An antibody Fv against an MqsR family toxin

The surface this antibody covered ran from the end of a helix, through a short turn and along a strand, with a second helix alongside. It belonged to a type II toxin-antitoxin system MqsR family toxin from an unclassified Variovorax. Every structure and outcome here came from computer prediction, with no laboratory measurement behind it.

The target sequence: MLRLGRISFKPDDSAMEKSKPRWSLSVVRALAVEGRWAVSHSALAGAARLGLDAAGLLRLVMALGSADFHRSMNRAADRRSWQDVYRTAGATGCVELKLSAQAELLIASCQACRP

The starting Fv, numbered sequentially along each chain: VH: QVQLPESGPRLVKPSETLSLTCSVSGESVSNSNHFWTWIRQHPGKGLEWIGNILRGGRTYYSPSLKTRLTISIDTSKNQFYLRLNSATAADTAVYYCARFSYSDKGGILIRTGMDVWGQGTTVTVSS VL: DIVMTQSPLSLPVTPGEPASISCRSSQSDGEFVWPQGVDWYLQKPGQSPQLLIYLDSTRFSGVPDRFSGSGSGTYFTLKISRVEAEDVGVYYCMQLSRGLITFGQGTKVEIK

This is the structural model for those sequences.
Amino acid sequence: MLRLGRISFKPDDSAMEKSKPRWSLSVVRALAVEGRWAVSHSALAGAARLGLDAAGLLRLVMALGSADFHRSMNRAADRRSWQDVYRTAGATGCVELKLSAQAELLIASCQACRP
Amino acid sequence: QVQLPESGPRLVKPSETLSLTCSVSGESVSNSNHFWTWIRQHPGKGLEWIGNILRGGRTYYSPSLKTRLTISIDTSKNQFYLRLNSATAADTAVYYCARFSYSDKGGILIRTGMDVWGQGTTVTVSS
Amino acid sequence: DIVMTQSPLSLPVTPGEPASISCRSSQSDGEFVWPQGVDWYLQKPGQSPQLLIYLDSTRFSGVPDRFSGSGSGTYFTLKISRVEAEDVGVYYCMQLSRGLITFGQGTKVEIK
Repeated sequence: MLRLGRISFKPDDSAMEKSKPRWSLSVVRALAVEGRWAVSHSALAGAARLGLDAAGLLRLVMALGSADFHRSMNRAADRRSWQDVYRTAGATGCVELKLSAQAELLIASCQACRP
Repeated sequence: QVQLPESGPRLVKPSETLSLTCSVSGESVSNSNHFWTWIRQHPGKGLEWIGNILRGGRTYYSPSLKTRLTISIDTSKNQFYLRLNSATAADTAVYYCARFSYSDKGGILIRTGMDVWGQGTTVTVSS
Repeated sequence: DIVMTQSPLSLPVTPGEPASISCRSSQSDGEFVWPQGVDWYLQKPGQSPQLLIYLDSTRFSGVPDRFSGSGSGTYFTLKISRVEAEDVGVYYCMQLSRGLITFGQGTKVEIK
């Protein structure tokens, strides 16, 4: 696309993505340890469908490693909506977690990984 | 193993500062896997959390006590402390220190709770 | 602020019989409190409290399997399948949320 013009342009019809996490897992774990975390209603429902109660979800978060990082996303128009996406092994298969740690740790999504 | 004896004056006069020491033995007070906790129990009543001190000196205090409360740590003496300013008779209680711990299970740190408690020390605030 | 409310506050038991204690956590407006899990502590007469159950249902090391815990949402239960004389004392639920710890009022378990 850009080979002819060397022209930079900014069309982006999708959410912005990053190849590294916005928050380090050390920050994520520290917030969790201090009890400074919350789970959205949808994440709690998704966790329940995977057989995870709140304690199980906490264990998954505490067990995350850098190799589990999938991507970082920003919903296109909202720079305050960054989320780090992790994919990790759960008891029933692959689990996808979306989280942010701007002030408190927020678990925004918990669901089975898509194929 | 790990022990957490409490010590300090057993009689405190009203308006003075209630000061207690928790001496940690069997591990380092600077262990980053644990919080150090103060709890009290008024005569005939239930447990009341006072506050925590974490690694790096960060503290969390009960909202009802926060304005009078200081918790601190001395790594060279392997101790942590409670100071409660402007004591009143309502501060008469048994005071406990405790370890809020995490255990390592297969390389994963898992919250355990307050797994070690001191024996408690009674402090009376009276003229 | 989280308030932990226990029921019953007094529980007379006959040895060999089951016992059940409940704990309900309050919610602040717009907040979730269930991710923290609930711990259970026993204070035997004249002793310091001791940890029984953490994170709703996990028994602490050395705790007999007659003790079990469960919880869902804001409601949590400690059960003793067959009460023994050594189980008398005051039971407390506890929650850690946003760096703050809150105990329930206690449930006194005693032989009738």

At the outset, VH gathered around the target's Val33 and Glu34, while the first VL loop lay along the strand from Trp37. The third VL loop made backbone hydrogen bonds with target Glu34 and Gly35. Each candidate was built on the running best and compared with it.

The first candidate combined VL P35L, Q36Y and R98M, and computed binding went down. Pro35 had rested on target Trp37 and Val39, Gln36 had hydrogen-bonded to Trp37, and Arg98 had paired backbones with Gly35. The variant could not be placed reliably, and no single substitution could be blamed.

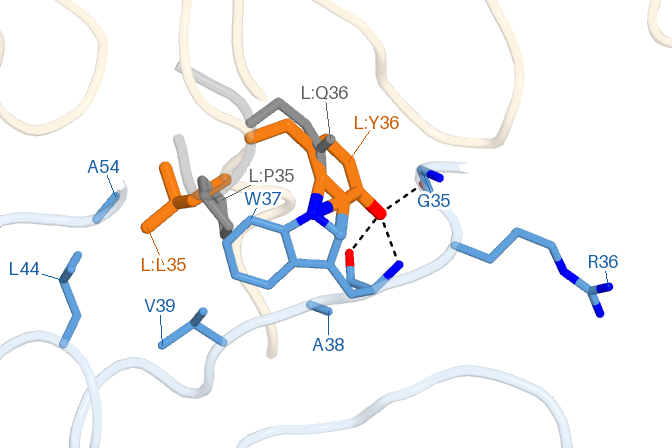
VL P35L and Q36Y near target Trp37 and Val39, with old side chains gray, new ones orange and target residues blue. Here and below, any dashes link polar atoms that lie close in one sampled model; only those that persist from model to model count as bonds in the text.

With VL G37P, the modelled interaction got stronger. The glycine had made no lasting contact, whereas proline touched target Ala55, and neighboring VL Gln36 gained a hydrogen bond to the backbone of target Trp37. Proline may have stiffened the loop in a useful shape. This became the running best.

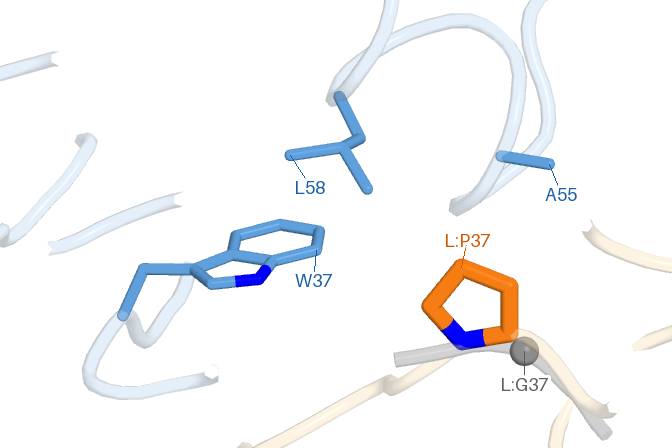
VL G37P with target Trp37, Ala55 and Leu58.

VH R58G left computed binding about level. Arginine had formed a salt bridge with target Glu34 but also sat near the positive Arg36, and glycine contacted neither. Perhaps attraction and repulsion had roughly cancelled. Arg58 stayed.

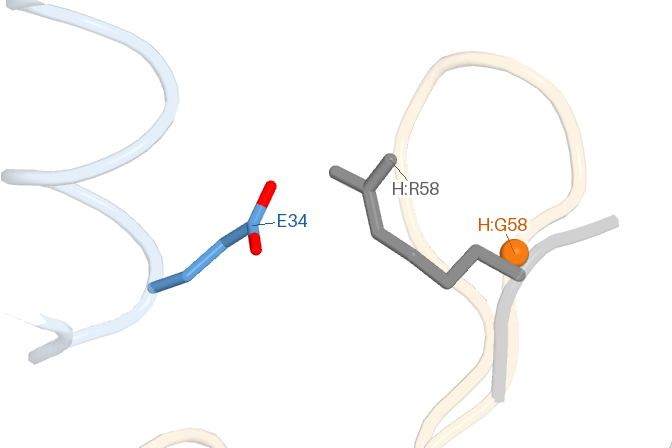
VH R58G beside target Glu34.

VL G99R made the modelled interaction much weaker. Gly99 had hydrogen-bonded to target Glu34, backbone to backbone, and with arginine the prediction found no dependable arrangement. Such a close approach may leave little room for a side chain.

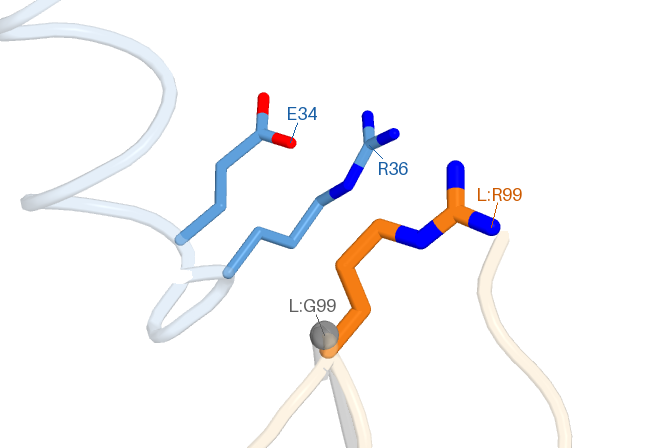
VL G99R with target Glu34 and Arg36.

Computed binding fell steeply with VH Y60D. The tyrosine had lain against target Glu34 and Arg36, hydrogen-bonding to both. The aspartate variant had no trustworthy placement, though a negative charge beside Glu34 was a plausible cause.

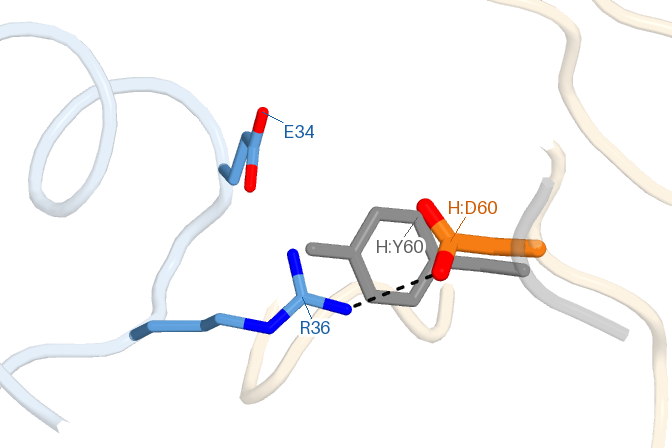
VH Y60D with target Glu34 and Arg36.

For VL L96E, the modelled interaction weakened greatly. Leucine had covered target Glu34 and Gly35 at the turn. With glutamate the docking became uncertain, possibly because a nonpolar contact had been exchanged for a partly buried acid near another acid.

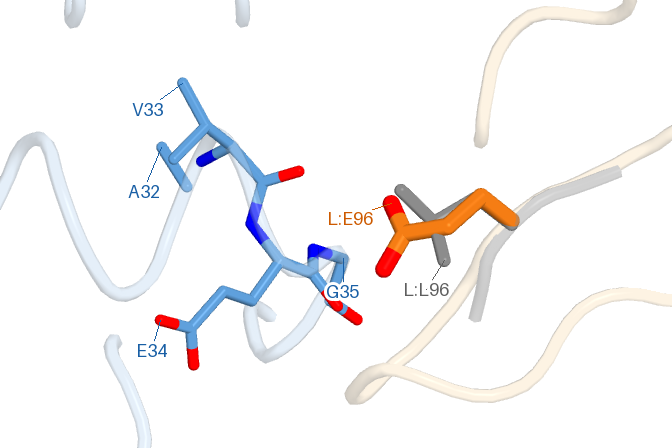
VL L96E, overlaid on the earlier design's pose, with target Val33, Glu34 and Gly35.

VL G99D sent computed binding far down. Again the backbone bond to target Glu34 gave way to an unresolved complex. Since both charges had fared badly here, the likelier explanation was a need for glycine's small size or backbone flexibility.

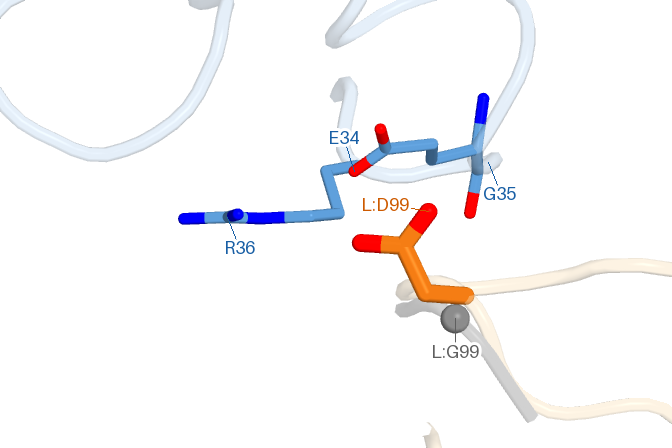
VL G99D, overlaid on the earlier design's pose, with target Glu34, Gly35 and Arg36.

After VH Y60K, the modelled interaction was essentially unchanged. Lysine kept no regular contact with target Glu34 or Arg36, and VL Thr58 lost a hydrogen bond to target Arg59. The tyrosine's contacts therefore seemed dispensable, which pointed to charge as the trouble with aspartate.

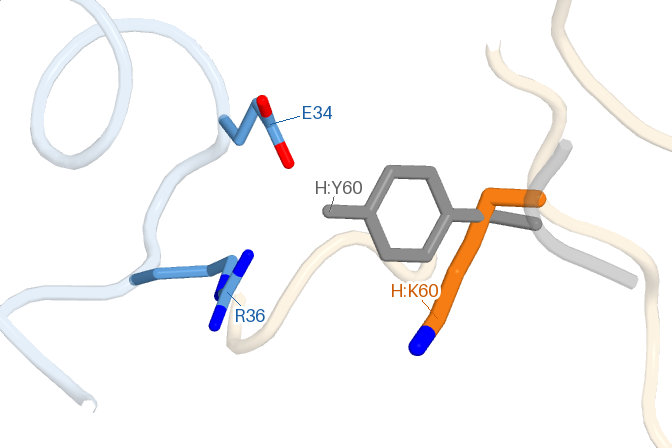
VH Y60K with target Glu34 and Arg36.

VH Y60H also held computed binding steady. Histidine still leaned on target Glu34, but without tyrosine's hydrogen bonds or its contact with Arg36, and the bond from VL Thr58 to target Arg59 again disappeared. The running best kept Tyr60.

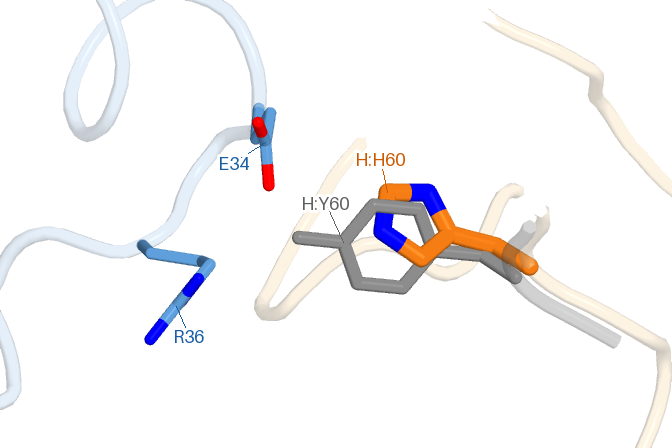
VH Y60H with target Glu34 and Arg36.

Computed binding went up with VH I108S, which was carried forward. In the third VH loop, serine touched target Ala63 just as isoleucine had, while VL Val33 gained contact with target Leu44. The smaller residue may have let the Fv settle differently, but the local contacts did not explain the gain.

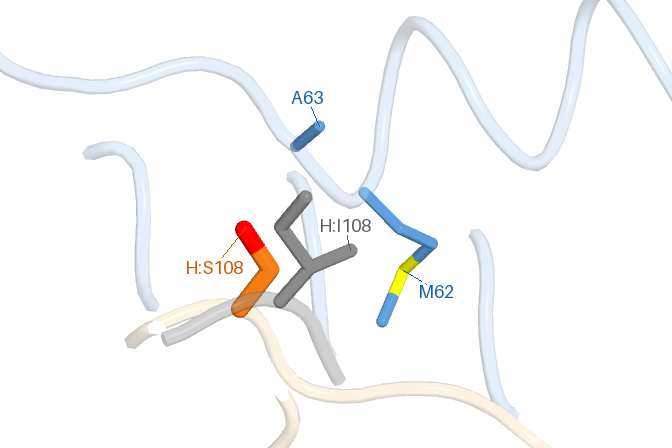
VH I108S with target Met62 and Ala63.

VL P35V strengthened the modelled interaction and joined the running best. Proline had sat against target Trp37, Val39 and Ala54, while valine only grazed Trp37, Leu44 and Ala54. However, VL Glu31 gained a backbone hydrogen bond with target His41. Removing this proline perhaps freed the loop to align with the target.

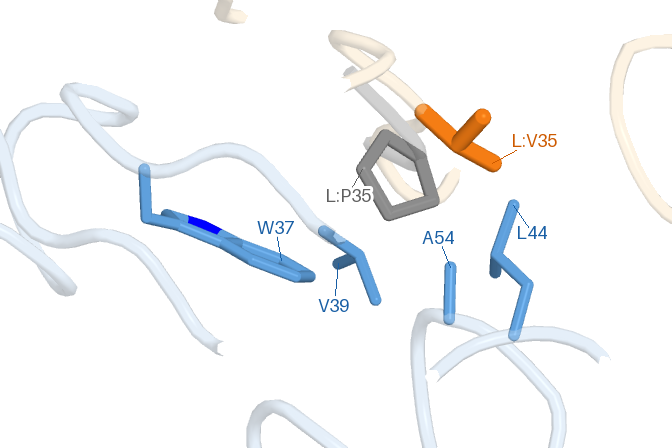
VL P35V among target Trp37, Val39, Leu44 and Ala54.

The next candidate joined VH Y102F to VL Q36N, P37G and I101F, and computed binding went down. Phenylalanine stayed against target Val33 but lacked the hydroxyl that had bonded to its backbone. Asn36 kept a hydrogen bond to target Trp37 but lost the one to its backbone. Gly37 gave up target Ala55, and VL position 101 had no consistent contact either way. New contacts from VH Phe35 to target Val33 and VL Leu55 to target Ala55 apparently did not compensate. Undoing the helpful proline was one suspect, though its share could not be separated.

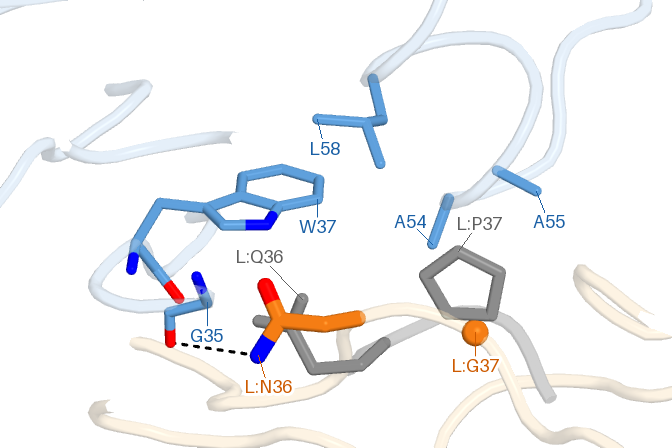
VL Q36N and P37G with target Gly35, Trp37 and Ala55.

With VH Y102H and T112I plus VL D29E and W34N, the modelled interaction got stronger, and all four were kept. His102 remained against target Val33 without the backbone hydrogen bond, so that bond was evidently not essential. VL Trp34 had spread across target Arg36, Trp37, Ala38 and Glu104, whereas asparagine merely brushed Trp37. The other two positions had no stable contact before or after. Meanwhile, VH Phe35 and Leu109 reached target Val33, and VL Val35 closed onto target Leu44. Shedding the bulky ring may have allowed this repacking, but no substitution was isolated.

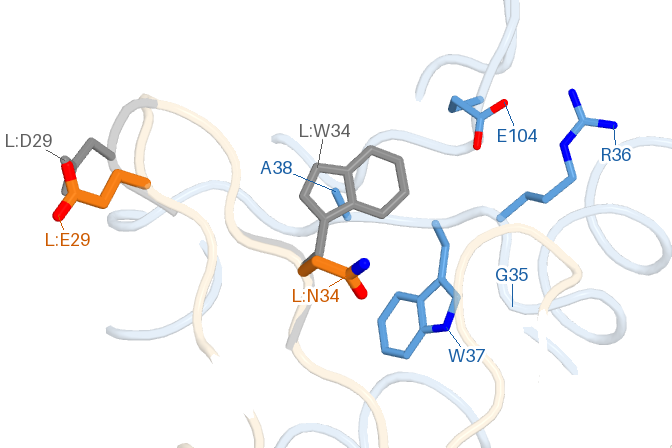
VL W34N and D29E with target Arg36, Trp37, Ala38 and Glu104.

VH H34S together with VL F32P and T58D raised computed binding and gave a new running best. VH position 34 had no persistent contact in either form. Of the phenylalanine's broad footprint, VL Pro32 retained only target Ala38 and Leu106. VL Asp58 replaced a hydrogen bond to target Arg59 with a salt bridge, a sensible charge match. Elsewhere, VH Asp104 formed a salt bridge with target Arg29, VH Leu109 paired backbones with Met62, and VH Arg111 met Val33. Hydrogen bonds from VH Tyr60 to target Arg36 and between the backbones of VL Glu31 and target His41 were lost, as was the contact of VL Val35 with target Leu44. The credit belonged to the set.

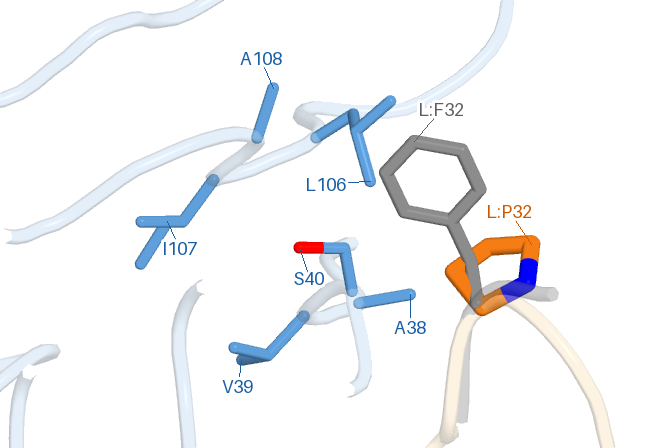
VL F32P with target Ala38, Val39, Ser40 and Leu106.

That design was the best overall, with a confidently modelled interface and far stronger computed binding than the start. It carried VH H34S, Y102H, I108S and T112I, and VL D29E, F32P, W34N, P35V, G37P and T58D.

Its sequence: VH: QVQLPESGPRLVKPSETLSLTCSVSGESVSNSNSFWTWIRQHPGKGLEWIGNILRGGRTYYSPSLKTRLTISIDTSKNQFYLRLNSATAADTAVYYCARFSHSDKGGSLIRIGMDVWGQGTTVTVSS VL: DIVMTQSPLSLPVTPGEPASISCRSSQSEGEPVNVQPVDWYLQKPGQSPQLLIYLDSDRFSGVPDRFSGSGSGTYFTLKISRVEAEDVGVYYCMQLSRGLITFGQGTKVEIK

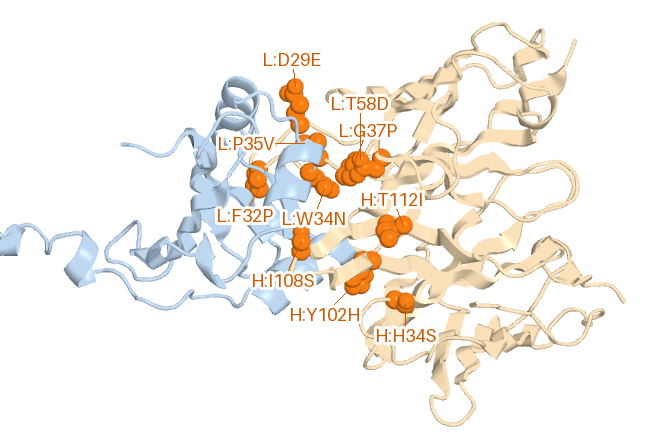
The final complex, with the target pale blue, the binder pale orange and side chains differing from the start as orange spheres.

At the target's Glu34 and Gly35 turn, the predictions favored glycine at VL 99 and nonpolar leucine at VL 96. VH 60 accepted tyrosine, histidine or lysine. The substitutions to avoid were acids at any of those three positions, and arginine at VL 99.

Along the strand, they favored valine at VL 35 and proline at VL 37, with VL Gln36 hydrogen-bonding to target Trp37. Large aromatics at VL 32 and 34 were dispensable, at least in combination with other substitutions. On the helices, the favored design had a small serine at VH 108, VH His102, Leu109 and Arg111 around target Val33, and aspartates at VH 104 and VL 58 facing target Arg29 and Arg59, although only the serine was tested alone.